User: What is the target?

Model: It is an archaeal transcriptional regulator of the Lrp/AsnC family, possibly just one domain of it. The site combines parts of its helices with neighbouring loops. Every structure and change in binding discussed here is computed, not measured.

User: The binder is a nanobody, and both chains are numbered sequentially, without an antibody numbering scheme.

Target: MITAYFLCKARQGKLKIAANSLREHEELEDVNETLGNYDIICKGVFEDMDDLKTFIQNKLQITDGIKDTETLMVIG

Starting nanobody: QVQLVESGGGLVQAGGSLRLSCAASGFTFTILATHWYRQAPGKEREWVAAIYGRSGKTHYADSVKGRFTISRDNAKNTVYLQMNSLKPEDTAVYYCNVLALTGDGTRVYYWGQGTQVTVSA

Backbone model:
């Protein structure tokens, strides 16, 4: 099992759309809007590295209203 | 009104089996995931297993892999936890947790009241 956090930036004027679109993903346990360099933080749990990569490429990065993402893998 | 009802708990000897049920009613929203948690006396609540609402994909805590199986019957709106090869360490109150997506895009968690599982040596 791999736990990862995703730091996301929303496109200008699309924060609510981005957050709601991320909330459609069953793989995510939390989706919270934030203040700072990133607009959204969310958390997911994955079986292995291939599962994580597939989610990033096929769901996270193409989510409506998302401009950029950064992945933080949990090691402890 | 939304309701989750757990059932199937009881007393069983080590090596035995039980099947827990989590019956959901009153949901008009998408169910994204159903989880099982457990809490033993004097311990923090721990996650046990999950089944995803869209994909049907399942996940298990390491302590139960190979012994427990989570499954879903969509016709009955019921999620099952089949527990085999039970150990005294599995003794706990087991809780069903449903993550739902409401029509306005809000994520809401619903909890059952729990069902007791006791495994005797």
């Amino acid at each position: 099992m791999i736990t990862a956090y995703f730091l996301c930036k929303a496109r200008q004027g699309k924060l609510k759309i981005a957050a709601n679109s991320l909330r459609e993903h069953e793989e995510l346990e939390d989706v919270n809007e934030t203040l700072g360099n990133y607009d959204i933080i969310c958390k997911g749990v994955f079986e292995d590295m291939d599962d994580l990569k597939t989610f990033i490429q096929n769901k996270l990065q193409i989510t409506d209203g998302i401009k950029d993402t950064e992945t933080l893998m949990v090691i402890g | 009104q939304v309701q989750l009802v757990e059932s199937g708990g009881g007393l069983v000897q080590a090596g035995g089996s039980l099947r827990l049920s989590c019956a959901a009613s009153g949901f008009t929203f998408t169910i994204l995931a159903t989880h099982w948690y457990r809490q033993a006396p004097g311990k923090e609540r721990e996650w046990v297993a999950a089944i995803y609402g869209r994909s049907g994909k399942t996940h298990y805590a390491d302590s139960v892999k190979g012994r427990f199986t989570i499954s879903r019957d969509n016709a009955k709106n019921t999620v099952y936890l089949q527990m085999n090869s039970l150990k005294p360490e599995d003794t706990a109150v087991y809780y069903c947790n449903v993550l739902a997506l409401t029509g306005d895009g809000t994520r809401v968690y619903y909890w059952g009241q729990g069902t007791q599982v006791t495994v005797s040596a």

With the binder's Arg107 to Tyr, in CDR3, does it hold the target as well as before?

Model: No, it is predicted to hold less well. Neither version has a reliable placement on the target, so contacts cannot explain why. The start remains the parent sequence, the best so far, on which each variant is built.

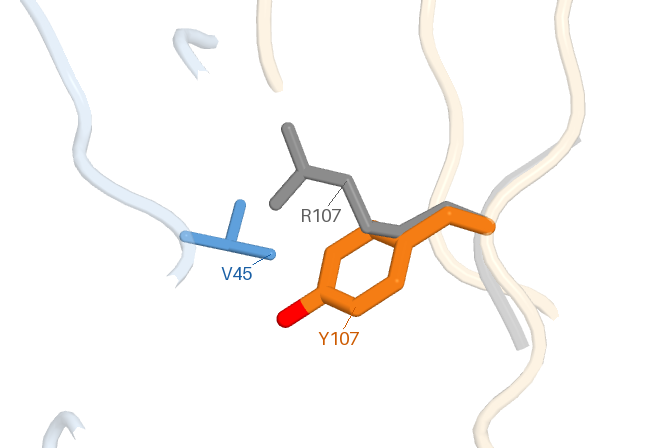
Arg107 to Tyr near target Val45, with the old binder overlaid on the new pose (old side chain gray, new orange, target blue). These views use one predicted model apiece and draw its polar contacts as dashes; the text goes by what most predictions agree on, which may be fewer bonds.

User: Is the effect of Asp104 to Glu, also in CDR3, positive, negative or null?

Model: Roughly null for predicted affinity. The side chain lengthens but keeps its charge, and the docking stays uncertain. Asp104 remains.

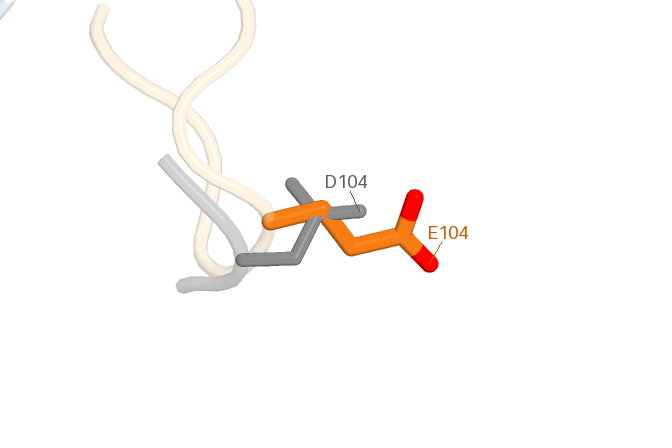
Asp104 to Glu, with no target residue close enough to draw.

User: With Leu99 to Glu in CDR3, would the binder grip more firmly?

Model: No, less firmly in the prediction, so Leu99 stays. A hydrophobic side chain becomes acidic, but with neither version convincingly docked, the cause is unclear.

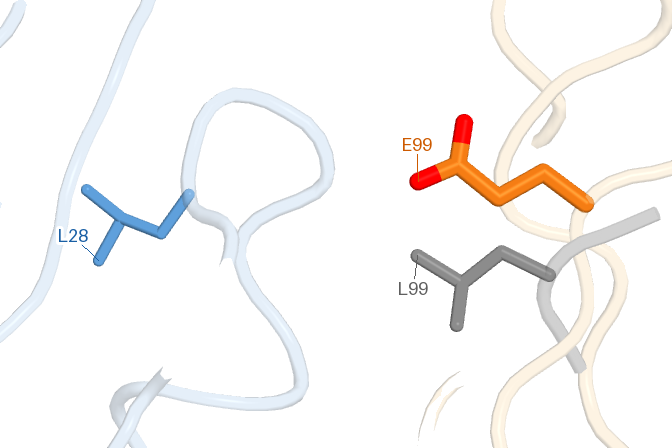
Leu99 to Glu near target Leu28.

User: Would Ala33 to Arg, in CDR1, be expected to raise or lower binding?

Model: Raise it, most likely, and it enters the parent sequence. A credible pose now emerges: Arg33 hydrogen-bonds to the backbone of target Glu26 and Leu28 and rests against Glu29. A long, positive hydrogen-bond donor plausibly suits this acidic loop, offering what alanine's methyl group cannot.

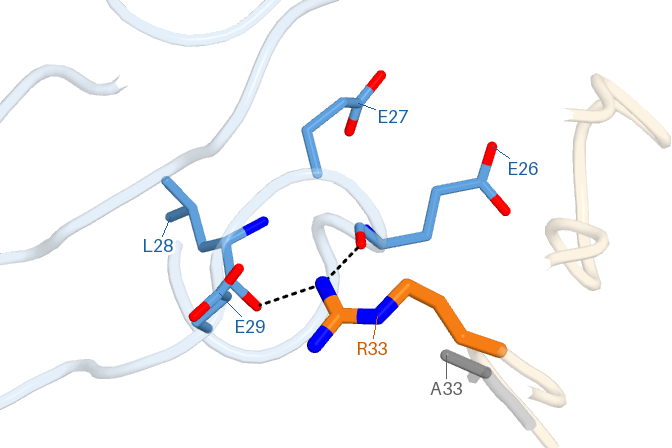
Ala33 to Arg beside target Glu26, Glu27, Leu28 and Glu29.

User: Would you expect Ser55 to Asn, in CDR2, to help engage the target?

Model: No, it is predicted to hinder engagement, and Ser55 is kept. Serine hydrogen-bonds to target Glu26 through both backbone and side chain, whereas the variant has no dependable pose. The larger amide may not fit where the small hydroxyl does.

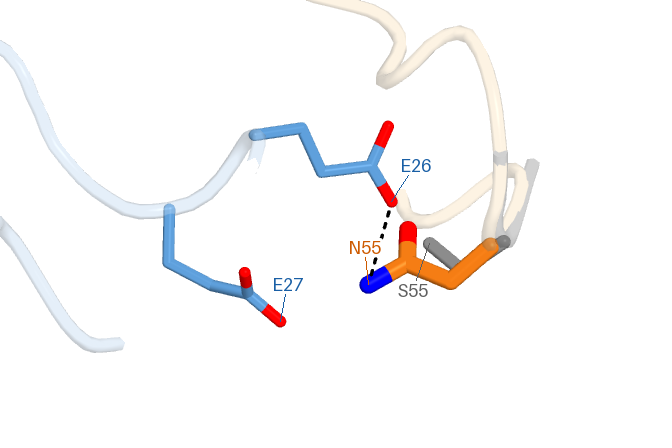
Ser55 to Asn beside target Glu26 and Glu27.

User: Is binding diminished by Arg33 to Lys?

Model: No, predicted binding is about the same. Lysine keeps the bond to the backbone of target Glu26, loses the one to Leu28 and forms a salt bridge with Glu29, which also gains a hydrogen bond from binder Tyr109. These changes may balance out. Arg33 stays.

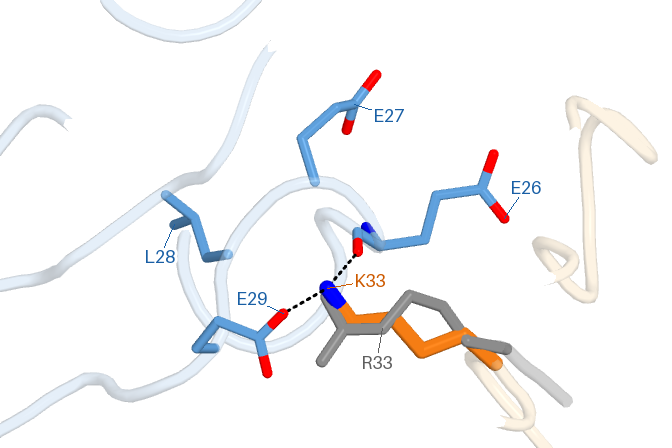
Arg33 to Lys beside target Glu26 through Glu29.

User: Does the Lys57 to Leu variant, in CDR2, hold on as well as its parent?

Model: No, its modelled hold is weaker, so Lys57 remains. Lysine forms a salt bridge with target Asp51. Leucine cannot pair with that charge, which may be why the placement becomes unreliable.

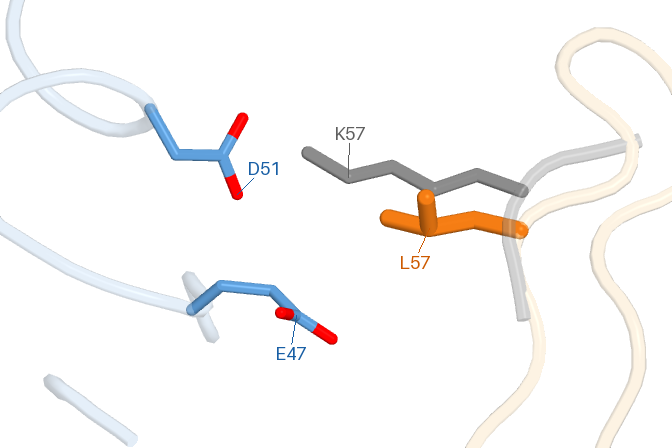
Lys57 to Leu near target Glu47 and Asp51.

User: What effect does Leu101 to Met, in CDR3, have on affinity?

Model: A negative one, as computed, and the parent keeps leucine. Leu101 lies against target Arg23 and Glu24, while the methionine variant finds no clear pose. Both are hydrophobic, so leucine's branched shape may matter.

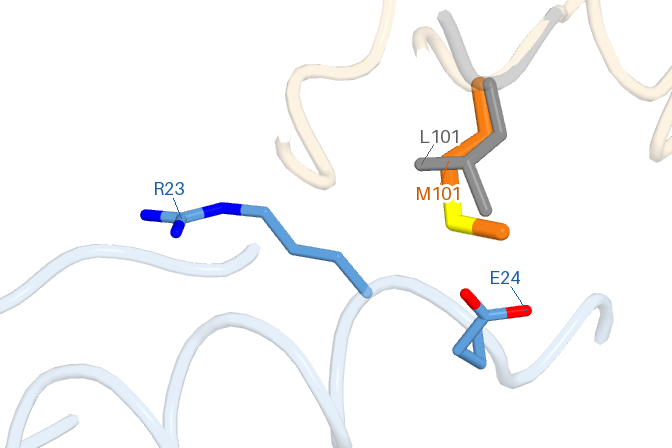
Leu101 to Met near target Arg23 and Glu24, with the variant overlaid on the earlier pose.

User: Would Arg107 to Lys give a firmer grip?

Model: No, a looser one is predicted, and it is not adopted. Arg107 leans on target Arg23 and hydrogen-bonds to the backbone of Arg23, His25 and Leu28. With lysine the docking turns doubtful. Charge alone seems insufficient, perhaps because lysine lacks arginine's broad, flat end.

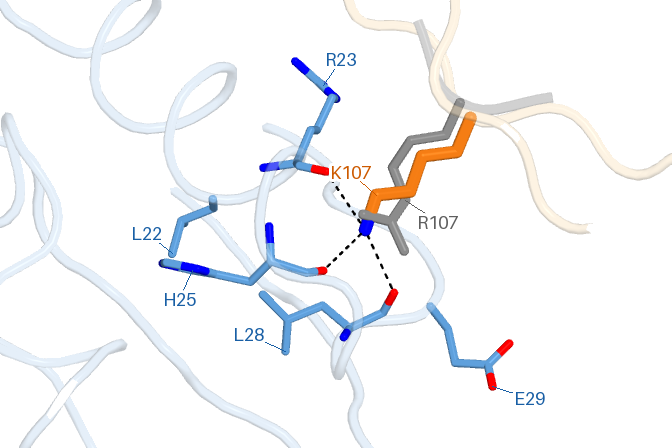
Arg107 to Lys near target Leu22, Arg23, His25, Leu28 and Glu29.

User: Should Gly105 to Tyr, in CDR3, raise or lower binding?

Model: The prediction is that it raises binding, so Tyr105 is carried forward. Glycine only grazes target Asn20 and Arg23. Tyrosine lies against Asn20 and Glu24 and hydrogen-bonds to Glu24. Covering this helix surface apparently outweighs the loss of contact between binder Arg33 and target Glu29.

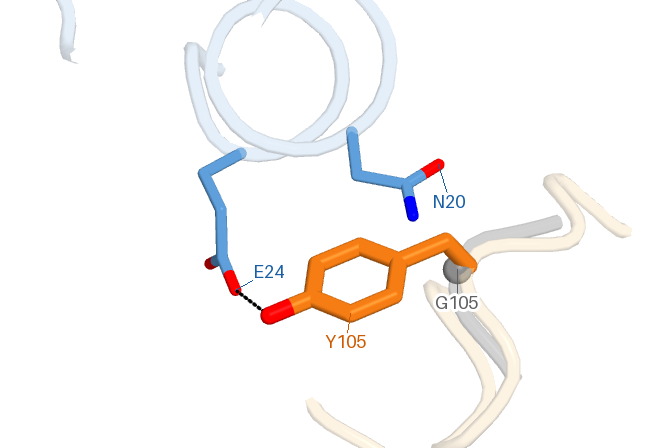
Gly105 to Tyr beside target Asn20 and Glu24.

User: Would Tyr52 to Phe, in CDR2, together with Arg107 to Tyr help engagement?

Model: Yes, the pair is expected to help, and both join the parent sequence. Phe52 sits against target Glu26 and Glu27 as tyrosine did. Tyr107 gives up arginine's backbone hydrogen bonds but spreads across target Arg23, Glu29, Asp30 and Val31. Binder Arg33 gains a bond to the Glu27 backbone and a salt bridge with Glu29, and framework Trp47 touches target Met1.

Neither substitution can take the credit alone. Tyr107 fared worse in the starting sequence, so its effect may depend on the surrounding residues.

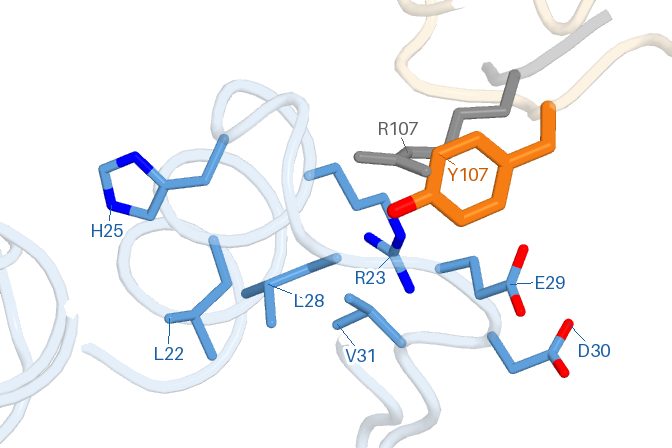
Arg107 to Tyr among target residues including Arg23, Glu29, Asp30 and Val31.

User: Does Phe52 to Val diminish binding?

Model: Yes, predicted binding falls sharply, and Phe52 stays. Its ring covers target Glu26 and Glu27. Valine is probably too short to do so, and the variant has no trustworthy pose.

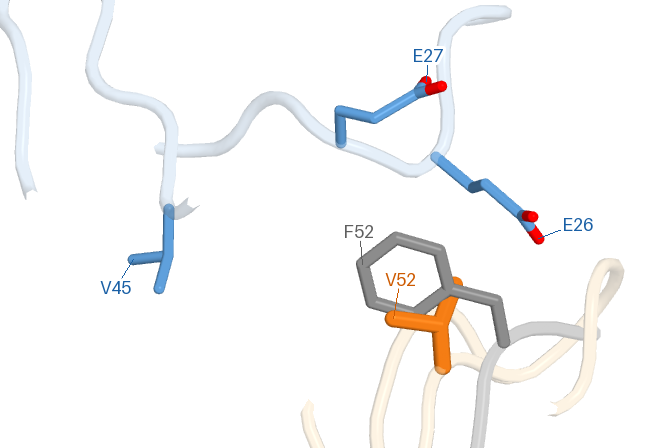
Phe52 to Val near target Glu26, Glu27 and Val45.

User: With Phe52 to Leu and Gly53 to Ser, both in CDR2, is the hold as good as before?

Model: No, it is modelled as weaker, and neither is kept. Leu52 still meets target Glu26 and Glu27, and Ser53 retains glycine's backbone bond to Glu26.

Elsewhere, binder Arg33 gains contact with Glu26, and His59 and Tyr60 gain hydrogen bonds to target Glu47. But binder Arg54, His59 and Leu101 lose their packing against Glu26, Met1 and Glu24, respectively. The fit may have shifted, though either substitution could be responsible.

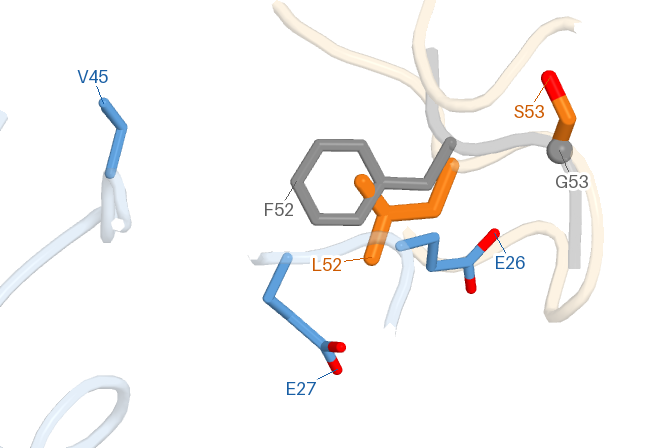
Phe52 to Leu and Gly53 to Ser near target Glu26, Glu27 and Val45.

User: Is the combined effect of Phe52 to Pro and Tyr107 to Phe positive, negative or null?

Model: Strongly negative in the prediction, so the parent stands. With no credible pose, neither the contacts of position 52 with target Glu26 and Glu27 nor those of 107 around Arg23 and Glu29 can be traced. Proline removes an aromatic ring and constrains the backbone, while phenylalanine removes only a hydroxyl, but their effects cannot be separated.

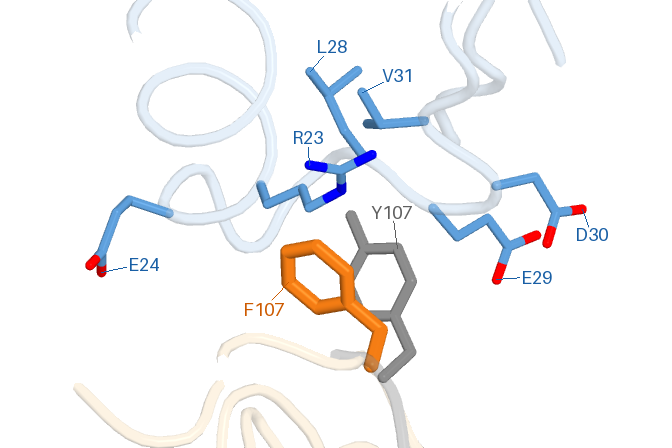
Tyr107 to Phe near target Arg23, Glu29, Asp30 and Val31, with the variant overlaid on the earlier pose.

User: Would the binder grip more firmly with Arg54 to Ser, in CDR2?

Model: No, less firmly by the prediction, and Arg54 is retained. Arginine forms a salt bridge with target Glu24, hydrogen-bonds to its backbone and lies along Glu26. Serine preserves only the bond from its own backbone to Glu26, suggesting that reach and positive charge count here.

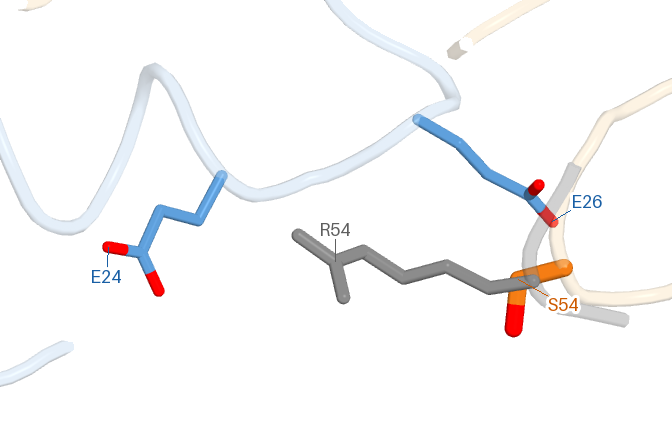
Arg54 to Ser beside target Glu24 and Glu26.

User: Is Leu99 to Phe expected to raise or lower binding?

Model: Raise it, most likely, and Phe99 joins the parent sequence. Leucine has no consistent contact with the target, whereas the larger ring reaches Glu29. Filling that space may be the benefit, even though binder Trp47 no longer touches target Met1.

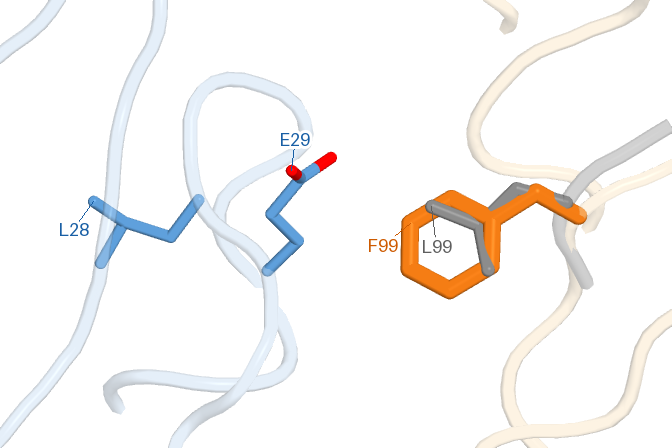
Leu99 to Phe beside target Leu28 and Glu29.

User: Would Arg54 to Gln with Leu101 to Thr help engagement?

Model: No, they are predicted to hinder it greatly, and both are dropped. The variant cannot be placed reliably. Glutamine lacks the charge that pairs with target Glu24, and threonine offers less hydrophobic surface to Arg23 and Glu24. Weakening two contacts on the same helix may explain the fall, but each one's share is unknown.

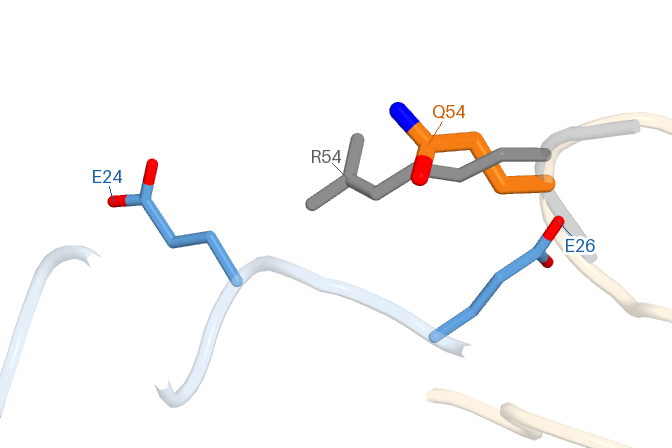
Arg54 to Gln near target Glu24 and Glu26.

User: Is binding diminished in the Arg33 to Tyr variant?

Model: Yes, heavily, according to the prediction, so Arg33 stays. In the parent it bonds to the backbone of target Glu26, Glu27 and Leu28 and forms a salt bridge with Glu29. With tyrosine, no convincing pose remains. Since lysine was tolerated earlier, a flexible, positive side chain seems to be what matters.

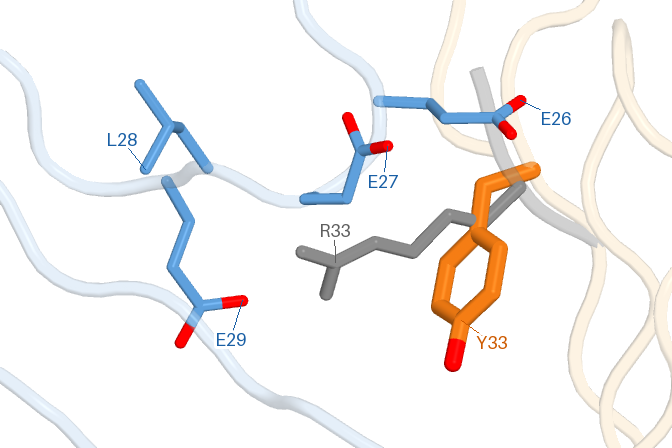
Arg33 to Tyr near target Glu26 through Glu29, with the variant overlaid on the earlier pose.

User: Does the Thr106 to Tyr variant, in CDR3, hold on as well as before?

Model: Yes, about as well in the prediction. Neither residue makes lasting contact with the target, so the extra bulk appears to add nothing. Thr106 remains.

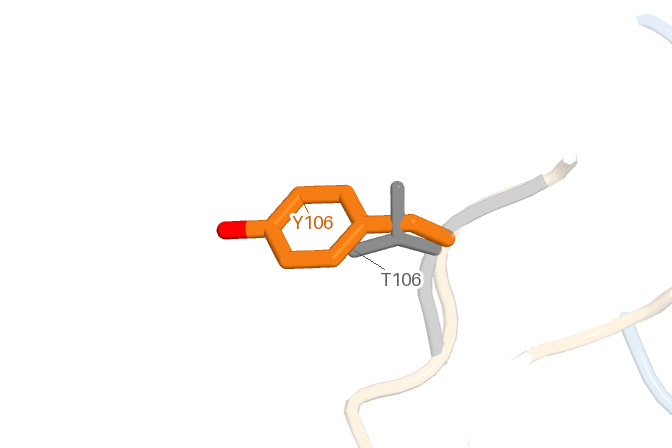
Thr106 to Tyr, with no target residue close enough to draw.

User: Which design is best overall?

Model: The one carrying Ala33 to Arg, Tyr52 to Phe, Leu99 to Phe, Gly105 to Tyr and Arg107 to Tyr. It is predicted to bind far better than the start, though confidence in its interface is only moderate.

Final nanobody: QVQLVESGGGLVQAGGSLRLSCAASGFTFTILRTHWYRQAPGKEREWVAAIFGRSGKTHYADSVKGRFTISRDNAKNTVYLQMNSLKPEDTAVYYCNVFALTGDYTYVYYWGQGTQVTVSA

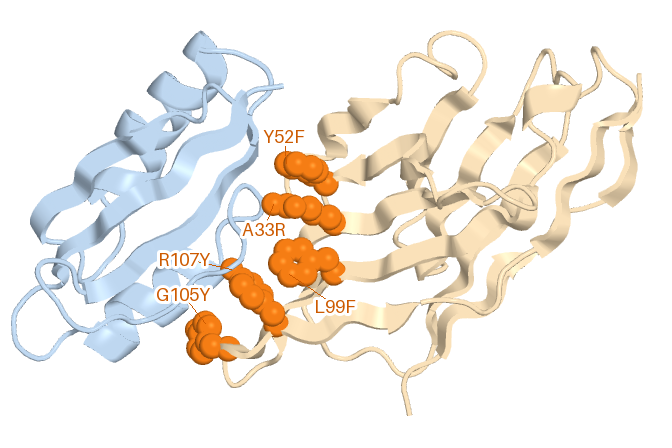
The whole final complex, with the target pale blue, the binder pale orange and side chains that differ from the start as orange spheres.

User: What does this target want from a binder?

Model: The predictions favor long, positive side chains facing its acidic residues: binder Arg33, or perhaps lysine, at the Glu26 to Glu29 loop, Arg54 at Glu24 and Lys57 at Asp51. Target Glu26 is a hub, hydrogen-bonded by binder Gly53, Arg54 and Ser55 and flanked by Leu32 and Phe52, while binder His59 meets target Met1 and Glu47.

In CDR3 they favor broad packing: Phe99 on target Glu29, Leu101 on Arg23 and Glu24, Tyr105 on Asn20 and Glu24, and, in this background, Tyr107 across Arg23, Glu29 and Val31.

They argue against removing the positive charge at binder positions 33, 54 or 57, shrinking the ring at 52, or placing an acid at 99. Even the mild swaps to Asn55, Met101 and Lys107 are disfavored, while the changes tried at 104 and 106 offer no predicted gain.